Designing a helical binder for sporulation protein YabP

Strands and loops that mix greasy side chains with charged and polar ones pose an awkward chemical problem. A binder must cover the greasy parts while offering partners to any polar groups it takes out of water. The target here is the sporulation protein YabP from Halanaerobiaceae, possibly a single domain of it, and the binder is a 94-residue helical miniprotein.

Target: MKNQQDTGKENIAAHSFSLNNRKQLNMTGVKEVVTFNENKVILQTTQGNLSIKGEDLNIHNLNLDDGSVKIEGYVSSLEYTDKINSKGLLNKLFK

Starting binder: MSEEEREEYFERARRAIMRAAQRRAKARGVPEEPITKALVAVANIFNQVEGKDLAKVLEAVRRLRAELSDPNERAVAAIKEEILELYIAEEANQ

Predicted starting complex, target first:
């Protein structure tokens, strides 16, 4: 039938992050990258959607199979932006 | 297909394409940094396309690849185009 290792299924570690000198952000528990540019990163994590704002943000390592990501740049804020029901409502609730 | 079913298919295709492109690029020996760059660019395209339309995503990925100079980034974009074509063909048969 199916093999024991199911490619395409998430094997995501618990969500955590470390931020060194507001410049190096290492994160686990990342399910998907929604938006990434030099000033803003939006991620889906196992603990909700996360908005990261900063300057010169760049992603150096993204592994969607284990949910790890490394981001460098100057970080201004990290905000969890959980929504009750995000389908069709995300744009309406965006501030 | 209903609008709700189309949106669910679009989101499933997005997740599958991102993961499949990463795996296929790694298997072809593409270095991790160009893979990551290409994944981020295509994630942004998925987020920006109106109407959850995979054909519009494919068109945007094609424009992206035409502007890329790095062969590794171009290779990842080409893999994503191949996968998108399969999902678009499958969607048309539903």
């Amino acid at each position: 039938m199916k093999n024991q290792q199911d490619t395409g299924k998430e094997n995501i570690a618990a969500h955590s992050f470390s931020l060194n000198n507001r410049k190096q952000l290492n994160m686990t528990g990342v399910k998907e990258v929604v938006t990434f540019n030099e000033n803003k990163v939006i991620l889906q994590t196992t603990q909700g959607n996360l908005s990261i704002k900063g300057e010169d943000l760049n992603i150096h390592n993204l592994n969607l199979d284990d949910g790890s990501v490394k981001i460098e740049g100057y970080v201004s804020s990290l905000e969890y932006t959980d929504k009750i029901n995000s389908k069709g409502l995300l744009n309406k609730l965006f501030k | 297909m209903s609008e709700e079913e189309r949106e669910e298919y679009f989101e499933r295709a997005r997740r599958a394409i991102m993961r499949a492109a990463q795996r296929r690029a790694k298997a072809r020996g593409v270095p991790e940094e160009p893979i990551t760059k290409a994944l981020v660019a295509v994630a942004n395209i998925f987020n920006q396309v109106e109407g959850k339309d995979l054909a519009k995503v494919l068109e945007a990925v094609r424009r992206l690849r035409a502007e890329l100079s790095d062969p590794n980034e171009r290779a990842v974009a080409a893999i994503k185009e191949e996968i998108l074509e399969l999902y678009i063909a499958e969607e048309a048969n539903q």

All structures and outcomes here come from computation, not experiment. At the start, binder helix 1 lies against target K31, E32 and the loop from L62 to D65, while helix 2 covers target V33 to F36, I59, N61 and L62. Edits always refer to the binder, and each design is compared with the reference, the best design so far.

1. Does N47→H/L86→E improve recognition of the target? Yes, predicted recognition improves, and this design becomes the reference. On helix 2, H47 keeps the asparagine's packing on target V34 but drops its hydrogen bond to T35. On helix 4, E86 sits near target D6, an unpromising pairing of like charges. Binder R15 gains packing on target E32, though neither edit can be credited alone.

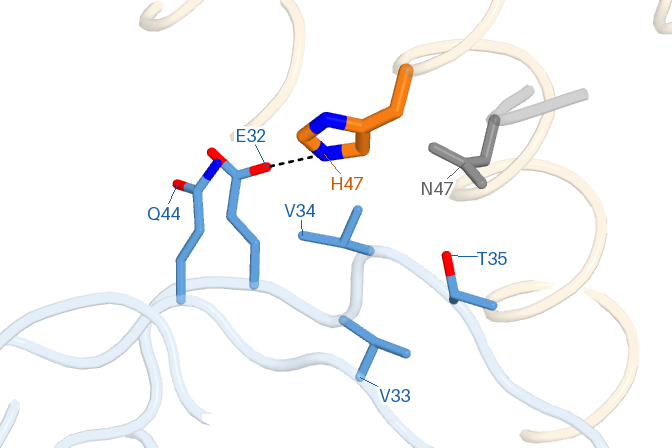
N47→H near target V33, V34 and T35, with the old side chain gray, the new one orange and target residues blue. Each close-up shows one of several predicted models, with close polar atoms joined by dashes; the text follows the consensus of the predictions, so the two can differ.

2. How does A78→E fare against the reference? About equally in the prediction, so the reference stays. Neither side chain makes steady target contact from this helix 4 position, which probably explains why the added charge matters so little.

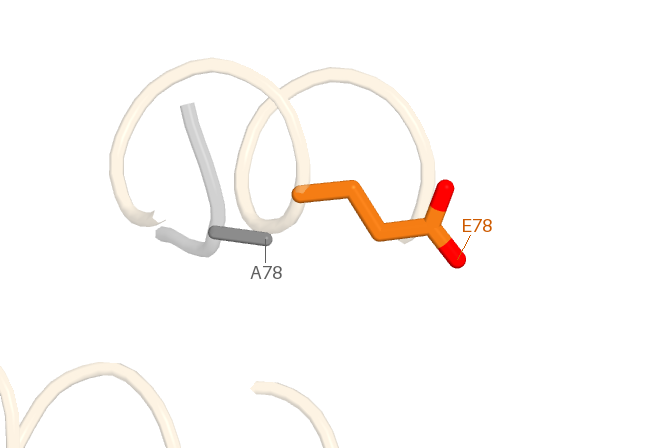
A78→E, with no target residue close enough to draw.

3. Should R23→L/A43→L bind worse than the reference? Yes, it is predicted to be far worse, with no reliable binding arrangement. On helix 1, R23 forms a salt bridge with target D65 and hydrogen-bonds to the backbone of Q5 and G8; leucine can do neither. On helix 2, A43 only grazes target V33 and V34, and leucine may crowd them. Either edit could be responsible.

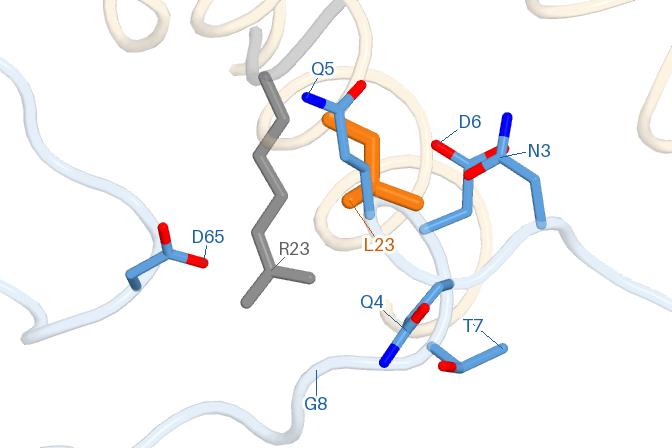
R23→L laid onto the earlier design's pose, near target Q5, G8 and D65.

4. Does R23→K/L39→F/N44→Q improve recognition? No, predicted recognition worsens greatly, and the model cannot place the binder with confidence. Lysine keeps the charge facing target D65 but has less hydrogen-bonding capacity than arginine. On helix 2, phenylalanine enlarges a side chain resting on target L62, and glutamine lengthens one that skims V34 to F36. Their effects cannot be separated.

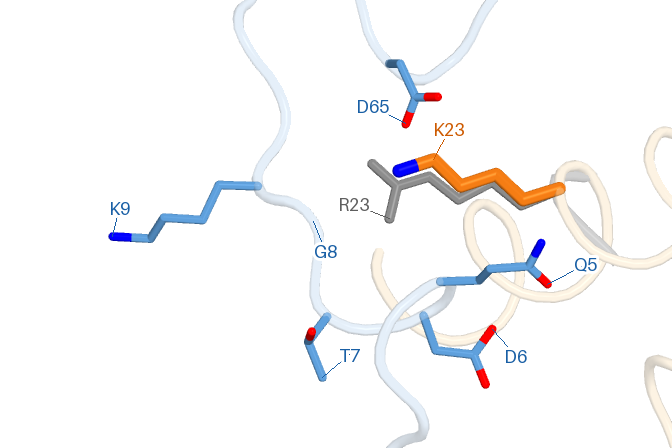
R23→K laid onto the earlier design's pose, near target Q5, G8 and D65.

5. How does K80→M compare with the reference? It fares far better in the prediction and is carried forward. Neither residue at this helix 4 position steadily touches the target. Binder A43 gains packing on target V33, while binder L39 loses it on L62. These contacts hardly explain so large a gain; methionine may help the helices settle together.

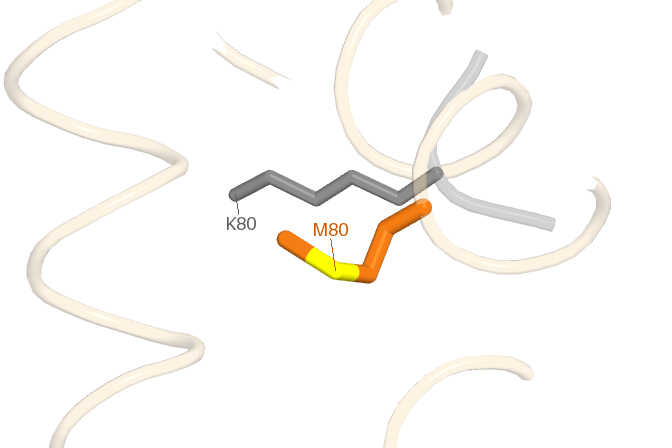
K80→M, with no target residue close enough to draw.

6. Is A27→T/E32→N expected to bind worse? No, about the same, and the reference stands. Position 27 on helix 1 makes no steady contact either way. On helix 2, the new asparagine keeps the glutamate's hydrogen bond to target N61 but loses its packing, suggesting that a neutral polar group suffices here.

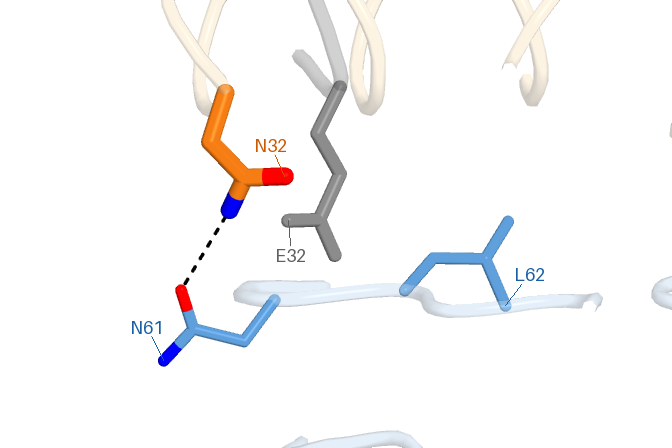
Binder E32→N near target N61 and L62.

7. Does R19→I/Y87→V give better recognition? No, predicted recognition is far worse. On helix 1, isoleucine still packs on target L64 but loses the arginine's packing and salt bridge with E10. On helix 4, Y87 merely brushes target K2, and valine has no steady contact. The lost charge pair is a plausible cause, though removing tyrosine could also disturb the binder's fold.

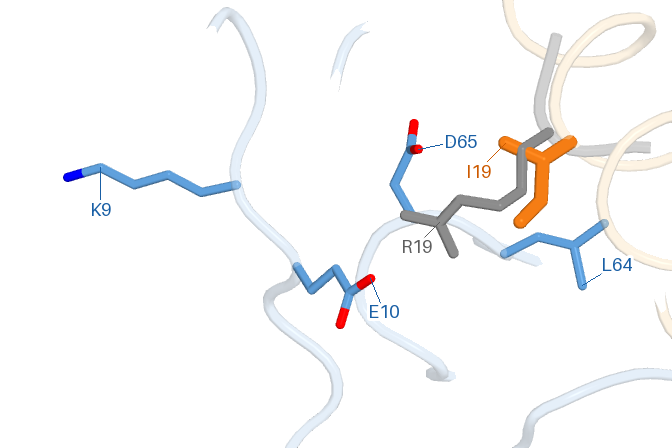
R19→I near target E10, L64 and D65.

8. How does E33→K fare? Worse than the reference in the prediction, so it is dropped. The helix 2 glutamate hydrogen-bonds to target H60, whereas lysine finds no steady partner. Binder T36 also loses its packing on H60. Despite new contacts from the helix 1 arginines, this edge of the site seems to prefer a hydrogen-bond acceptor to a positive charge.

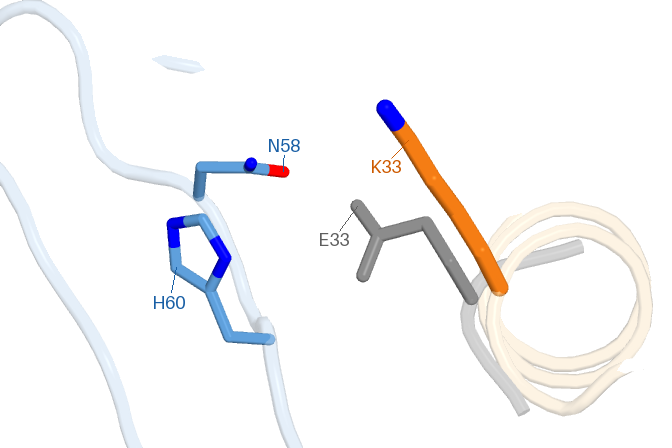
E33→K near target N58 and H60.

9. Should A20→E/A43→D bind worse than the reference? Yes, far worse by prediction, with no dependable docked structure. A20 on helix 1 packs on target D6, so glutamate would bring like charges together. A43 packs on target V33, where aspartate would press a charge against a greasy surface. Either mismatch might be enough.

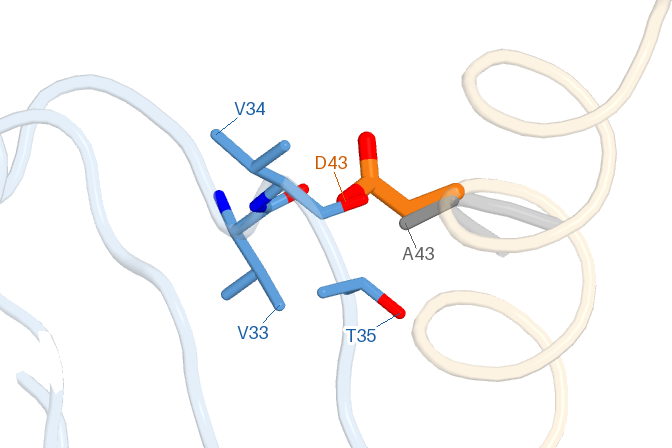
A43→D laid onto the earlier design's pose, near target V33, V34 and T35.

10. Does Q22→E/E33→K/A89→E improve recognition? No, predicted recognition falls sharply. On helix 1, Q22 hydrogen-bonds to the backbone of target L62 and L64; glutamate keeps the L64 bond and packs on N63 and L64. K33 trades target H60 for packing on N58, and position 89 stays out of contact. The binder shifts, and its V40 leaves target F36 and I59. Since E33→K alone costs less, the other edits probably contribute, perhaps by placing an acid near target D65.

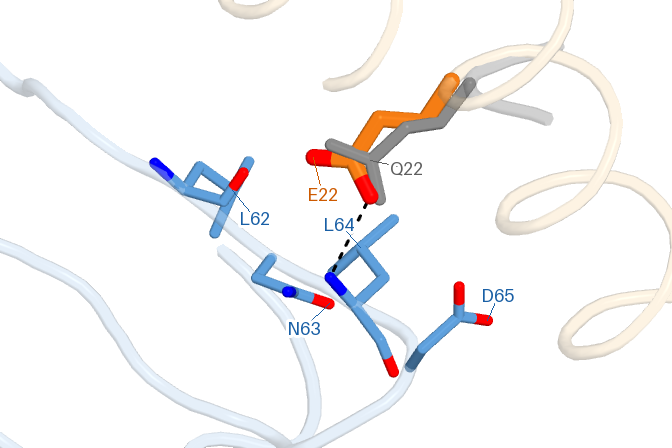
Q22→E near target L62, N63, L64 and D65.

11. How does R14→H/L39→V/A43→M fare? Far worse in the prediction, leaving the reference unchanged. On helix 1, H14 hydrogen-bonds to target E32, which the arginine only grazes here. Position 39 remains marginal, while M43 extends beyond target V33 to E32 and L64. Binder N44 loses its hydrogen bonds to target T35 and the F36 backbone, so the bulkier methionine may be prying helix 2 off the strand.

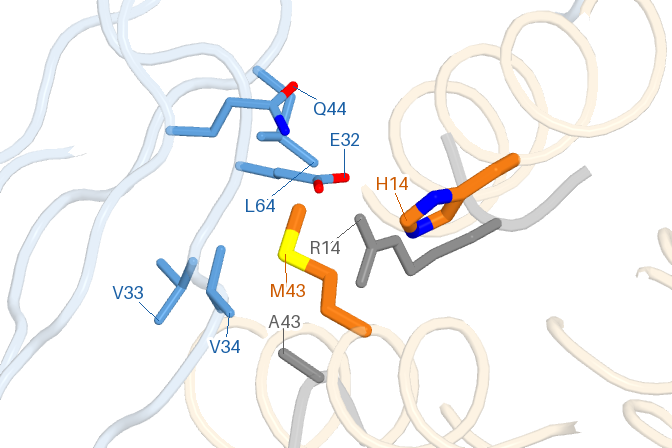
A43→M and R14→H near target E32, V33, V34 and L64.

12. Is A13→L/G51→D/L68→V expected to bind worse? No, it should bind better, and it becomes the reference. Position 13 lies on helix 1 and the others in loops, all without steady target contact, so the benefit is presumably indirect. Binder E11 gains a salt bridge with target K31, while binder R19 and H47 gain hydrogen bonds to the target's G8 backbone and E32, respectively. Contacts with target T35 are lost.

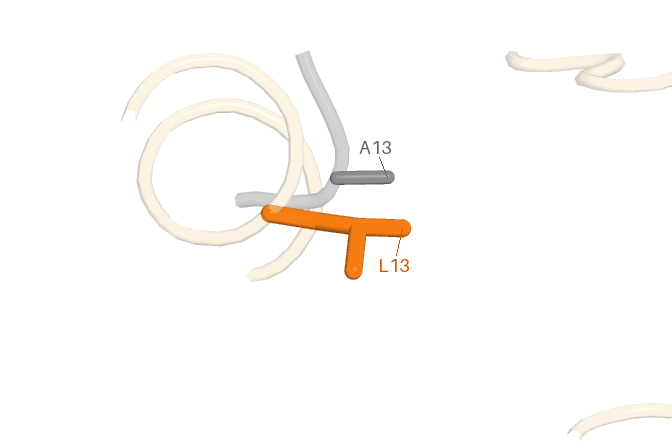
A13→L, with no target residue close enough to draw.

13. Does R14→S improve recognition? No, predicted recognition worsens greatly. R14 now forms a salt bridge with target E32, which the short, neutral serine scarcely reaches. The binder shifts, losing the links just gained to target K31, G8 and E32 and recovering those to T35. This lone edit suggests that the arginine anchors a wider polar network.

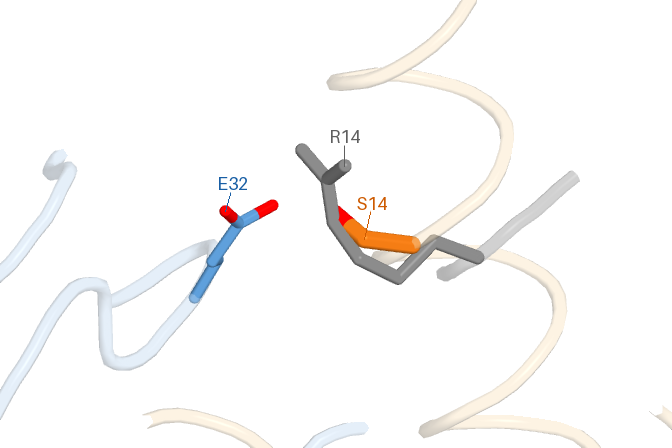
R14→S near target E32.

14. How does R23→S/E86→A compare with the reference? It fares worse in the prediction and is set aside. Serine loses the arginine's salt bridge with target D65 and its hydrogen bond to the D6 backbone, and binder R19 lets go of target G8. Position 86 has no steady contact either way, making the missing arginine the likelier cause.

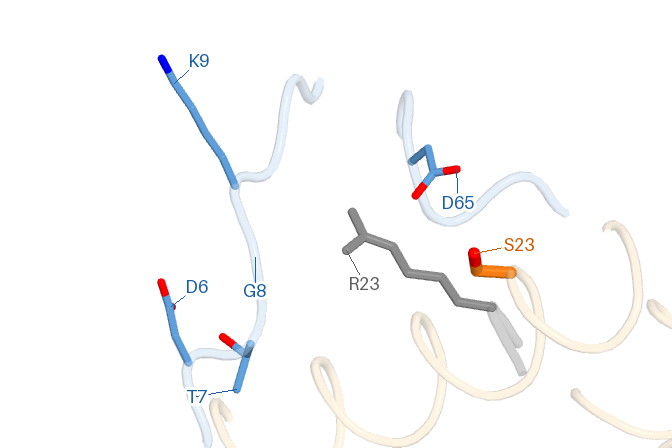
R23→S near target D6, G8 and D65.

15. Should N44→L/H47→N bind worse? Yes, it is predicted to be far worse. L44 packs on target T35 but cannot make the asparagine's hydrogen bond to the F36 backbone. N47 keeps the packing on target V34 and swaps the bond to E32 for backbone bonds to V33 and V34. Binder E11 and A43 also lose target K31 and V33, respectively. The new contacts apparently fail to compensate.

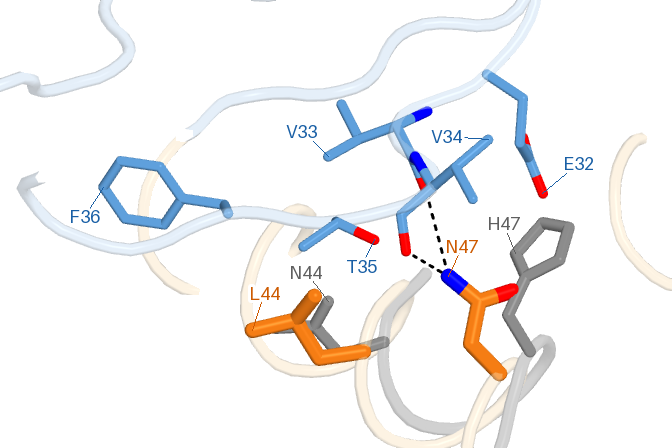
H47→N and N44→L near target E32, V33, V34, T35 and F36.

16. Does Q22→M/R24→Q improve recognition? No, predicted recognition is about unchanged, and the reference stays. M22 replaces the glutamine's backbone hydrogen bonds with packing on target N63, L64 and D65. Next along helix 1, Q24 packs on target Q5, where arginine has no steady contact. Packing may therefore be able to stand in for those bonds.

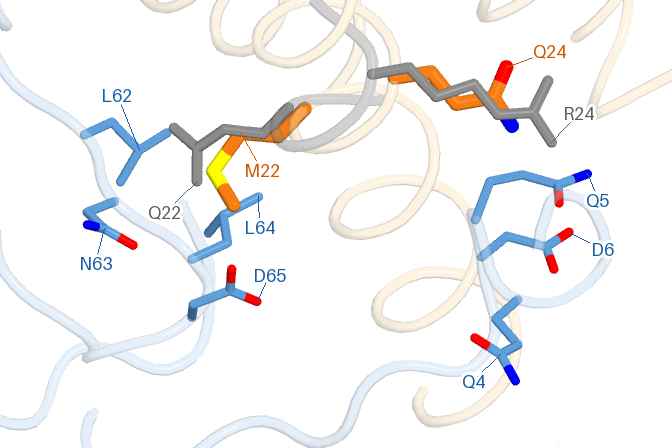
Q22→M and R24→Q near target Q5, L62, N63, L64 and D65.

17. How does L39→K/A43→D/H47→N fare? Far worse in the prediction, with no trustworthy placement on the target. The edits put charges beside target L64 and V33 and remove the histidine that hydrogen-bonds to target E32. Burying charge against greasy residues is a likely problem, though no edit is isolated.

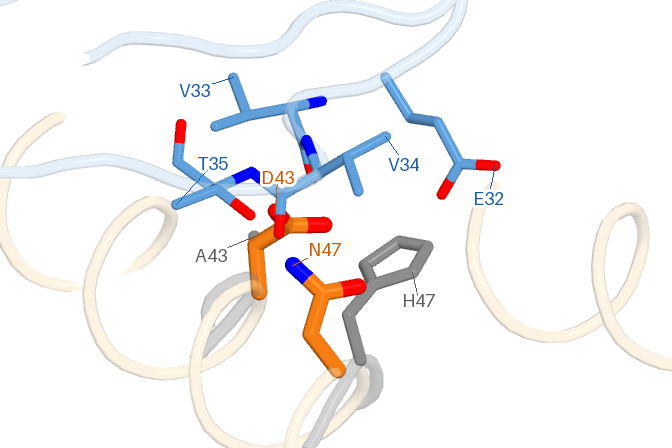
H47→N and A43→D laid onto the earlier design's pose, near target E32, V33 and V34.

The best design overall is design 12, which carries A13→L/N47→H/G51→D/L68→V/K80→M/L86→E. It has a confidently modelled interface and is predicted to bind far better than the start.

Final binder: MSEEEREEYFERLRRAIMRAAQRRAKARGVPEEPITKALVAVANIFHQVEDKDLAKVLEAVRRLRAEVSDPNERAVAAIMEEILEEYIAEEANQ

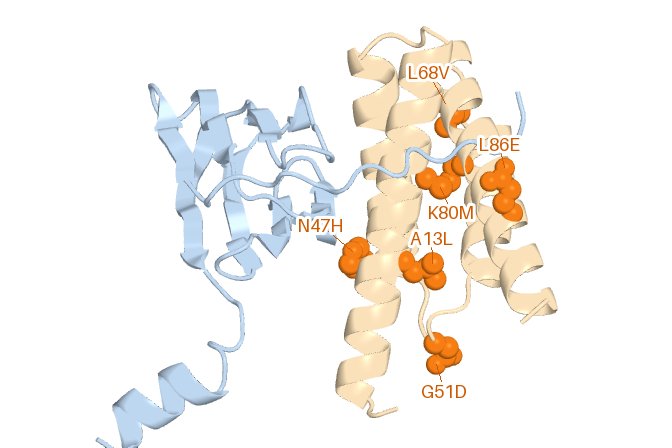
The final complex, with the target pale blue, the binder pale orange and side chains that differ from the start as orange spheres.

What does this target want from a binder? On helix 1, the predictions favor long, positive side chains facing its acids: R14 for target E32, R15 for E10, and R19 and R23 for D65 and nearby loop backbone. The evidence is cleanest for R14. Binder E11 complements target K31, and position 22 appears to accept neutral glutamine or methionine.

On helix 2, they favor compact side chains over the greasy patch: T36 and V40 around target I59, and A43 on V33. Polar residues complete the fit, with binder E33 near target H60, N44 bonding to the F36 backbone, and H47 reaching target E32 and V34.

The predictions argue against removing the arginines at 14, 19 and 23, reversing the charge at 33, or adding bulk or charge at 39 and 43, though most of these warnings rest on combined edits. They also reward some changes away from the interface, most clearly methionine at 80.